# A nanobody against a DUF5069 domain

This site posed a problem of mixed chemistry. Its helices exposed leucines and aromatic rings, while arginines, a lysine and an aspartate lay close by, so a binder had to cover a greasy surface without stranding the charges around it. The target was a DUF5069 domain-containing protein from a Verrucomicrobiota bacterium, and the binder was a 117-residue nanobody. All structures and binding outcomes here were computed, and none was measured.

Target sequence: MSNEKVLALAPNLTRCAPRSVRSPLGPYGAIAARALDKCRAEIAGCAGPYHYNCPLDRAFFNFTKIDAAEFKTFVATGANDQEVADWAANKSRVRDARLILLWNLRFRFHPINLILEFDDWLHVRRNGRKARDRAERQI

Starting nanobody: QVQLVESGGGLVQSGDSLRLSCTASGRTSGIISMGWYRQAPGKRRELVADIDIYGSIYYADSVKGRFTISRDNTKDTVYLQMNSLKPEDTAVYYCNAYDLDIFEDYWGKGTQVTVSS

Numbering is sequential along each chain, with no antibody scheme applied. Mutations always refer to the binder. Each candidate was built from and compared with the reference, the best design up to that point, which was initially the starting nanobody.

## The helical face and its edge

With I53->V + Y98->E + F103->N in place, the binder was predicted to fall far below the reference. In CDR2, I53 had touched target L99. In CDR3, Y98 had rested against target N62 and F63, and F103 against target A59, W103, R106, F107 and H110. The candidate could not be placed reliably. Trading two rings for polar groups plausibly left the helices poorly covered, though no mutation was isolated.

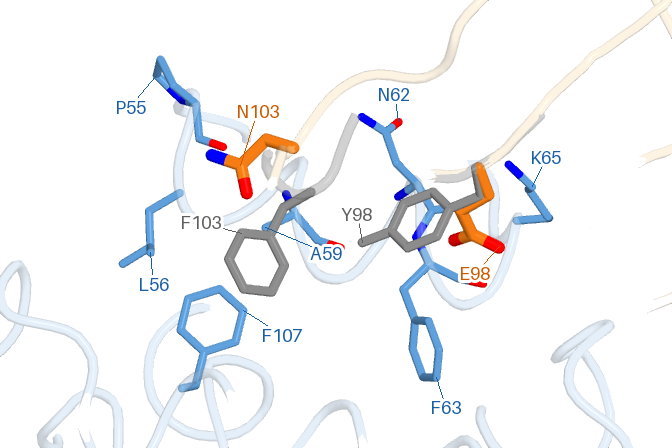
Y98->E + F103->N overlaid on the reference pose near target A59, N62, F63 and F107, with old side chains gray, new ones orange and target residues blue. Each close-up shows one of several predicted models, with close polar atoms joined by dashes; the text follows the consensus of the predictions, so the two can differ.

The Y54->N + Y98->F candidate came out as a much weaker binder in the model. Y54, in CDR2, had covered target D96, R98 and L99, where a loop met a helix. No dependable pose emerged. Position 98 lost only a hydroxyl while position 54 lost a whole ring, making the latter the likelier cause.

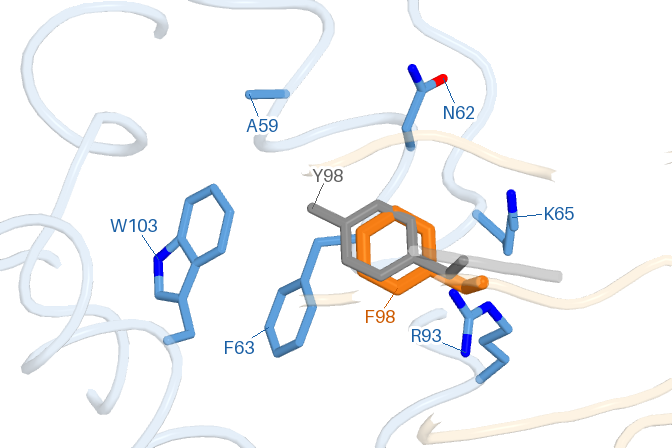
Y98->F near target N62, F63, K65 and R93.

Per the model, Y54->E alone lowered affinity sharply, and the binding mode became uncertain. Glutamate might have paired with target R98, but it offered little surface to target L99 and would have brought a negative charge near target D96. Either drawback could have contributed.

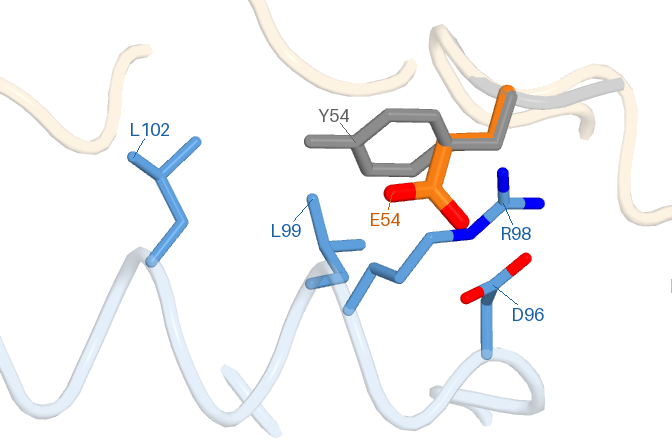
Y54->E overlaid on the reference pose beside target D96, R98 and L99.

Swapped into the reference, Y54->R + D101->Y + F103->L severely impaired predicted binding. Besides removing the rings at 54 and 103, it eliminated the salt bridge from CDR3 D101 to target R106. Arginine could suit target D96 yet repel target R98. With no trustworthy complex, these effects could not be separated.

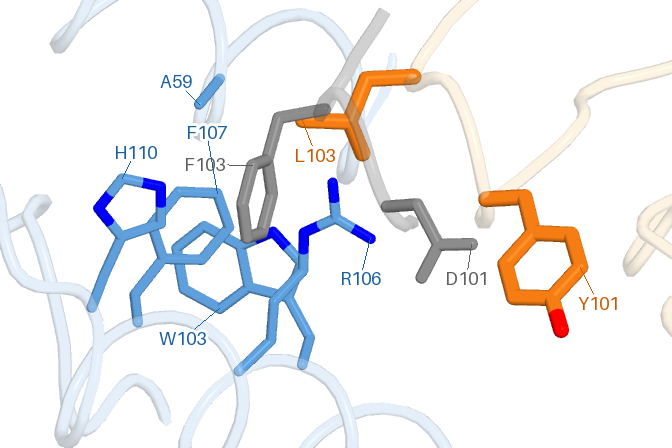
D101->Y + F103->L near target W103, R106, F107 and H110.

## CDR3 across the helices

Following L100->E + D105->M, both in CDR3, the complex showed greatly impaired binding in the prediction. L100 had nestled against target L102, W103 and R106, while D105 had formed a salt bridge with target K65. The pose was left unresolved. Placing a charge on the greasy patch and removing one from beside a lysine were both plausible costs.

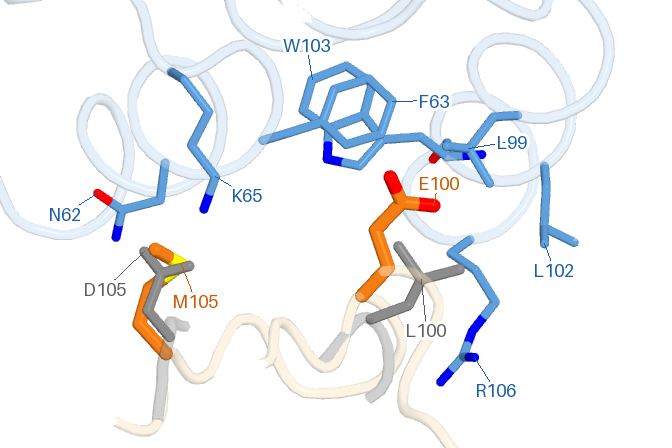
L100->E + D105->M overlaid on the reference pose near target K65, L102, W103 and R106.

With S56->K + L100->Y in place, the modelled binder badly underperformed the reference. S56, in CDR2, had hydrogen-bonded to target D96. Lysine offered a complementary charge but was much longer, and tyrosine brought bulk and a hydroxyl to the patch around target L102 and W103. No reliable pose showed which mattered.

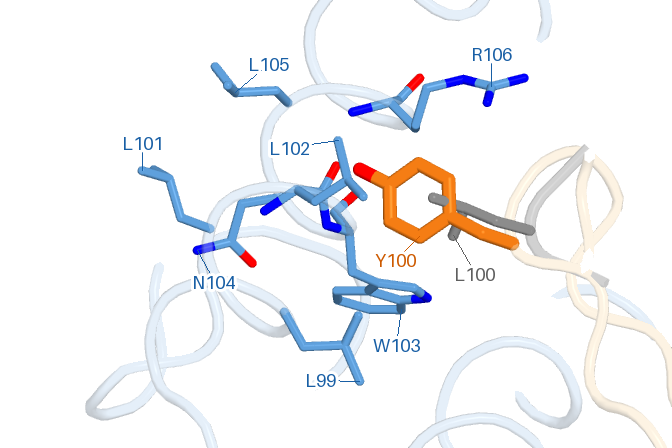
L100->Y overlaid on the reference pose near target L99, L102, W103 and R106.

The Y98->F + L100->F candidate was predicted to be the stronger binder and became the reference. F98 retained the contacts with target N62 and F63. F100 kept those of the leucine and also reached target F63, suggesting that a nonpolar ring filled this aromatic surface more fully, although neither mutation was tested alone.

Elsewhere, binder D50 gained a salt bridge to target R95, and binder D52 moved close to the like-charged target D96. Binder D101 exchanged its salt bridge with target R106 for a backbone hydrogen bond, and framework R44 lost its pairing with target D67. The success of F98 here reinforced the earlier suspicion of Y54->N.

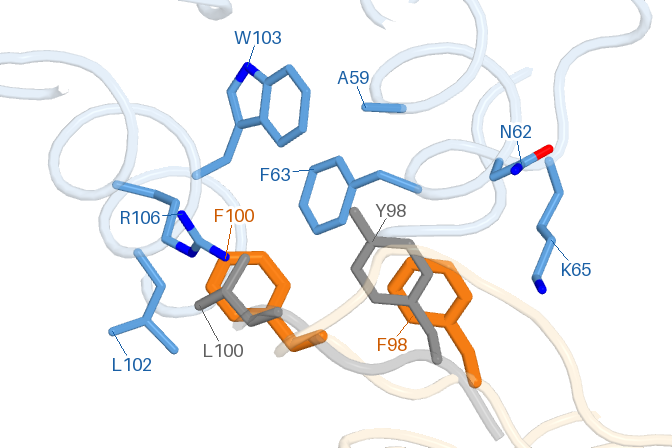
Y98->F + L100->F against target N62, F63, L102, W103 and R106.

## CDR2 and the charged loop

Per the model, D52->E + I53->N + Y58->W, all in CDR2, reduced affinity drastically. D52 and I53 had touched target L99, and Y58 had lain against target R93 and R95. The candidate found no convincing placement. Glutamate preserved the like charge near target D96, asparagine removed hydrophobic surface, and tryptophan may have crowded the loop.

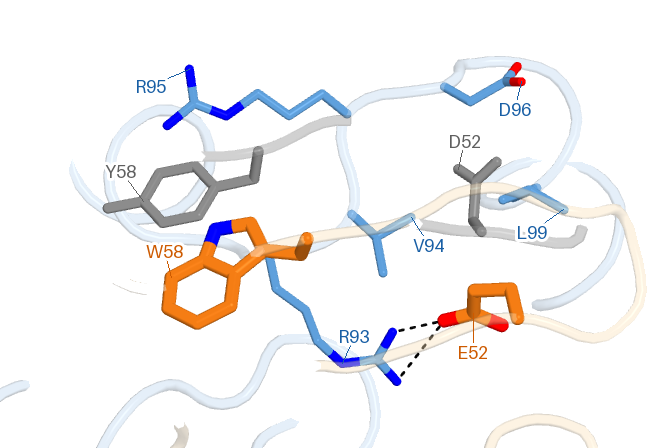
D52->E + Y58->W near target R93, R95, D96 and L99.

Swapped in alone, Y54->A greatly weakened computed binding and left the pose in doubt. Alanine introduced neither charge nor bulk, so the simplest inference was that the tyrosine's coverage of target D96, R98 and L99 was itself needed. That also fitted the asparagine, glutamate and arginine results.

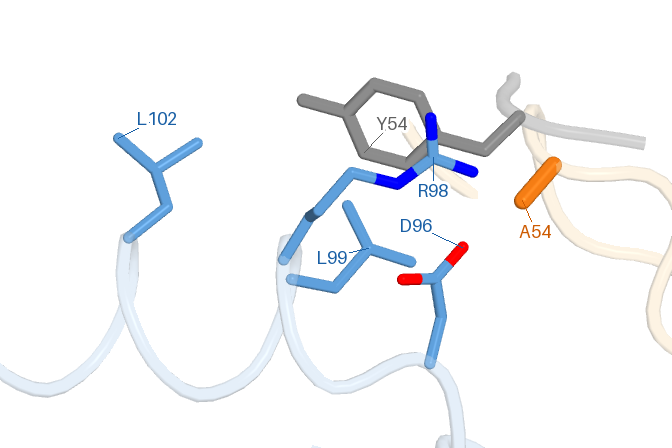
Y54->A beside target D96, R98, L99 and L102.

Following I32->E + D50->E + S56->D, predicted binding fell steeply, with no settled pose. I32, in CDR1, had contacted target F63 and L99, an unwelcoming setting for a carboxylate. Aspartate at 56 would have faced target D96, and lengthening D50 may have disturbed its salt bridge to target R95. Any of these could have been responsible.

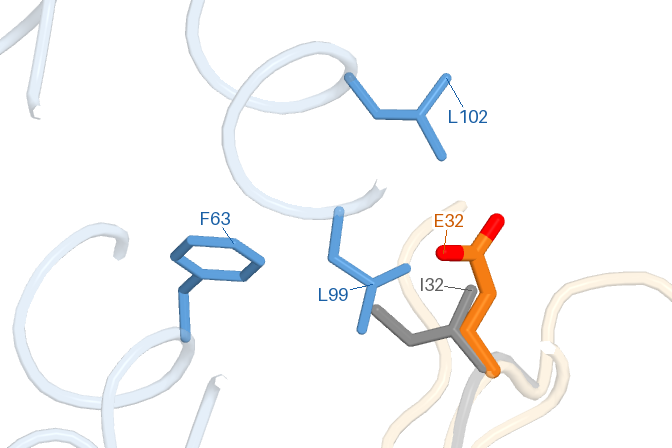
I32->E overlaid on the reference pose near target F63, L99 and L102.

With Y58->H in place, the binder was predicted to outbind the reference and replaced it. Histidine stayed against target R95 but gave up target R93, which binder F98 now touched. Binder Y37 gained contact with target K65, and binder S56 settled against target D96. Contacts lapsed between binder I32 and target F63, binder L47 and target R93, and binder Y54 and target D96. The smaller ring perhaps let the loop seat differently, but these exchanges did not clearly explain the gain.

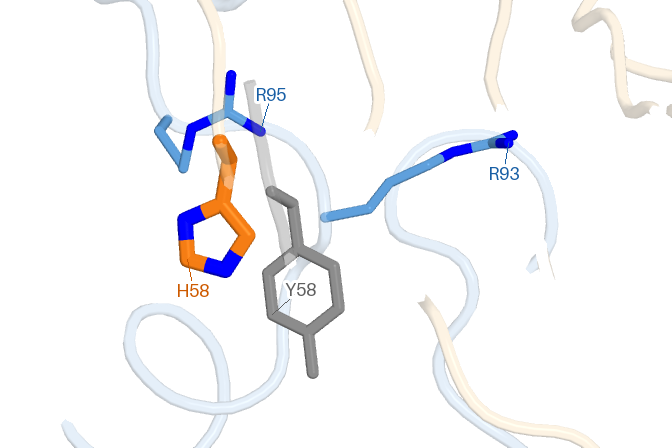
Y58->H beside target R93 and R95.

## The polar rim

The I32->T + S33->N + D105->N candidate was the stronger binder by prediction, and all its mutations were carried forward. In CDR1, T32 kept the contact with target L99, and N33 reached target R93, where serine had made no steady contact. D105 had by then formed salt bridges with target K65 and R93. N105 instead touched that lysine and hydrogen-bonded to target R93 and the backbone of target N62.

Binder D50 gained a salt bridge to target R93, and binder Y54 regained target D96. An amide can donate as well as accept hydrogen bonds, which may have suited position 105, but the credit belonged to the combination.

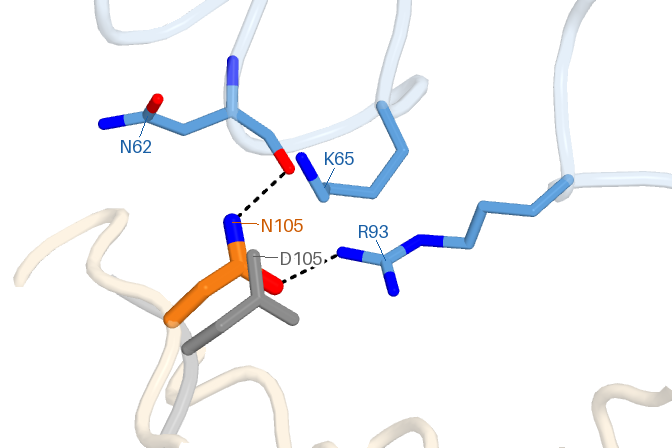
D105->N among target N62, K65 and R93.

Per the model, Y54->H + E104->L lowered affinity. H54 hydrogen-bonded to target D96 and still touched target R98, but no longer reached target L99. In CDR3, E104 had only grazed target N62, and leucine made no lasting contact. The salt bridge from binder D50 to target R93 disappeared, as did the hydrogen bond from binder S56 to target D96. Histidine probably replaced the larger ring only in part, though L104 could have contributed.

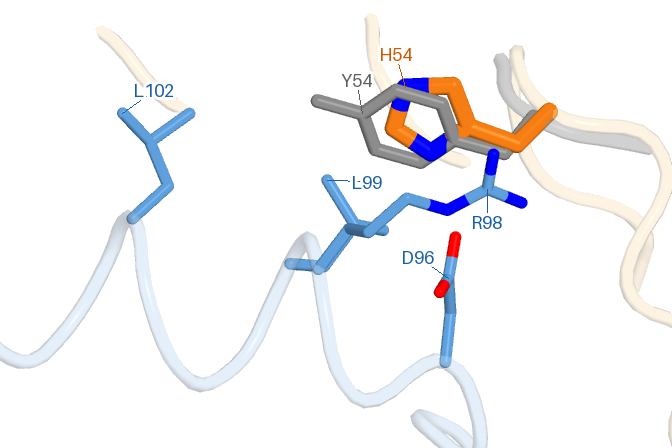
Y54->H beside target D96, R98 and L99.

## Where the helices meet the rim

Swapped into the reference, N33->V + F98->V + F100->Y heavily impaired modelled binding. N33 had touched target R93, F98 had spanned target N62, F63 and R93, and F100 had covered target F63, L102, W103 and R106. No credible pose remained. Valine at 98 was hydrophobic but probably too short for that span, and the other mutations may have added to the loss.

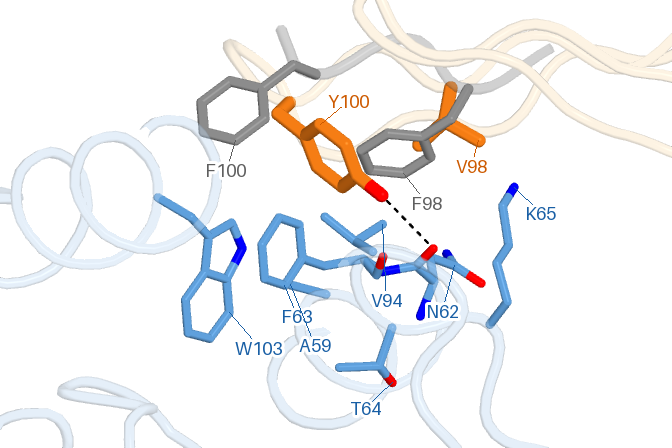
F98->V + F100->Y near target N62, F63 and W103.

Following N33->R + F98->S + F100->Y, the complex was expected to bind far more weakly, and its geometry was uncertain. Arginine would have confronted target R93 with a like charge, serine removed the ring beside target F63, and tyrosine again added a hydroxyl at 100. Their shares could not be assigned.

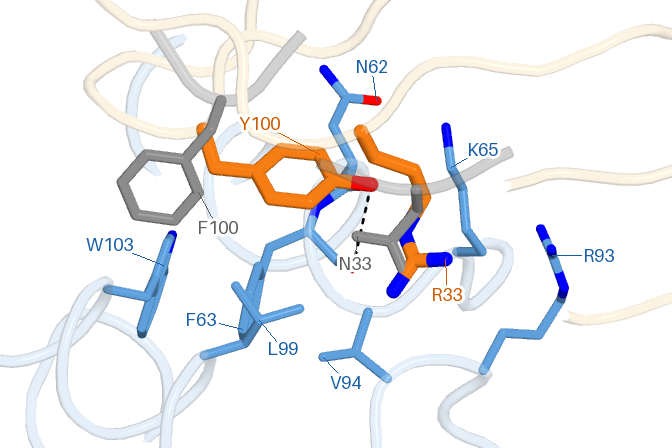
N33->R + F100->Y near target F63, R93, L99 and W103.

With N105->H in place, the binder underperformed the reference in the model. Histidine kept the hydrogen bond to the backbone of target N62 and lay against target N62 and K65, but lost the hydrogen bond to target R93. That arginine also lost its hydrogen bond with binder N96 and its packing against binder D50. The compact amide seemed to support this network better.

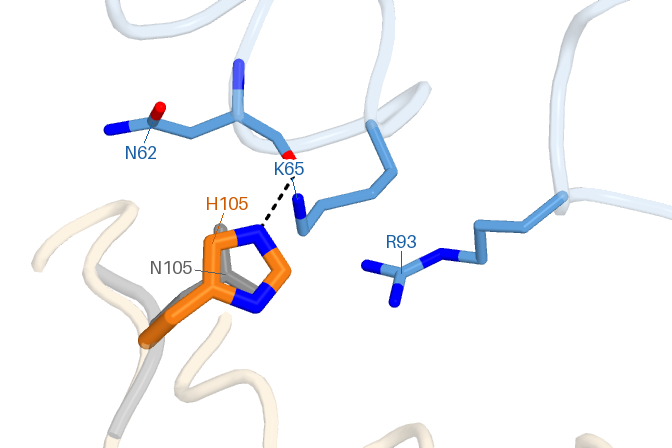
N105->H among target N62, K65 and R93.

The S56->N + F100->Y + D101->T candidate was computed to be a far weaker binder, without a well-defined pose. S56 had hydrogen-bonded to target D96, while D101 held target R106 through a backbone hydrogen bond that threonine might have preserved. Every candidate carrying Y100 had fared badly, suggesting that its hydroxyl was poorly accommodated, but it always came with other mutations.

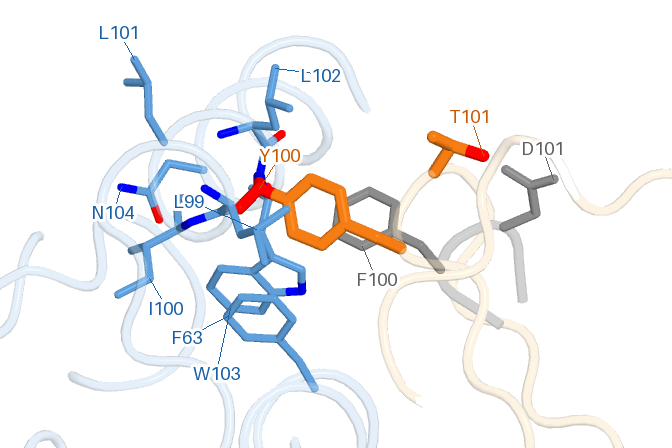
F100->Y + D101->T near target F63, L102 and W103.

Per the model, F98->H reduced affinity. Histidine retained the contacts with target N62, F63 and R93, and even added hydrogen bonds to target R93 and the backbone of target N62. The contacts alone therefore did not explain the loss. Possibly the smaller, polar ring cost more to bury beside target F63 than its new bonds repaid.

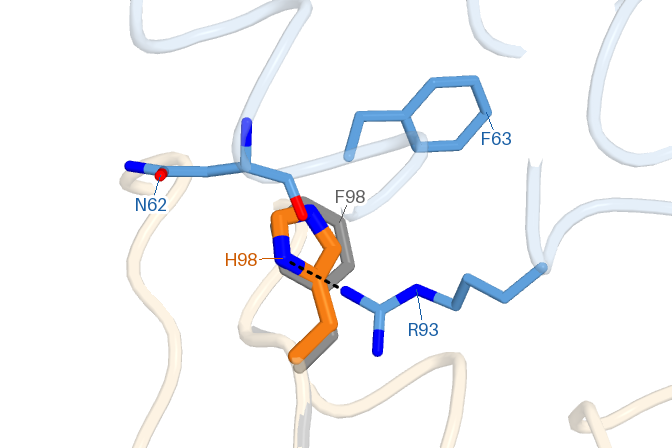
F98->H against target N62, F63 and R93.

## What the target asks of a binder

The best design carried I32->T + S33->N + Y58->H + Y98->F + L100->F + D105->N. Its modelled interface was confident, and it was predicted to bind far better than the starting nanobody.

Final nanobody: QVQLVESGGGLVQSGDSLRLSCTASGRTSGITNMGWYRQAPGKRRELVADIDIYGSIHYADSVKGRFTISRDNTKDTVYLQMNSLKPEDTAVYYCNAFDFDIFENYWGKGTQVTVSS

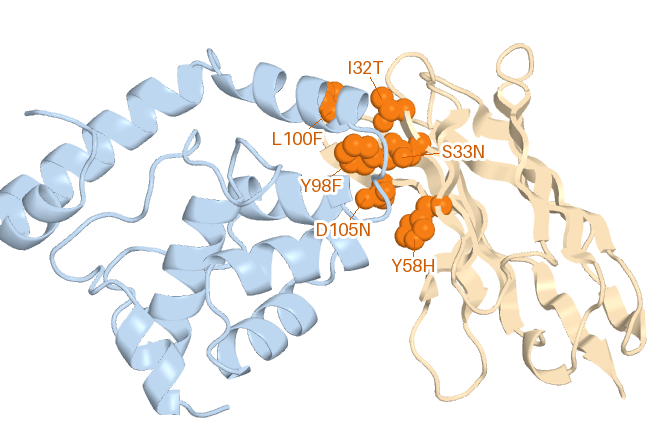
The final complex, with the target pale blue, the binder pale orange and side chains differing from the start shown as orange spheres.

The predictions favored nonpolar rings over the helices: binder F98 beside target F63, F100 across target F63, L102 and W103, and F103 against target W103 and F107, although position 103 was never varied alone. They also favored tyrosine at binder position 54, spanning target D96, R98 and L99.

Around the charged loops, they favored compact polar side chains. In the final model, binder S56 hydrogen-bonded to target D96, and binder H58 to target R95 and the backbone of target S92. Binder N33, D50, N96 and N105 gathered around target R93, with N105 also reaching target N62 and K65.

The clearest things to avoid were alanine or glutamate at binder position 54 and histidine at 98 or 105. Evidence from combined mutations also argued against tyrosine at 100, acids on the greasy patch, and like charges facing target R93 or D96, though binder D52 was tolerated near the latter. Extra hydrogen bonds did not guarantee better predicted binding when they came at the expense of hydrophobic coverage.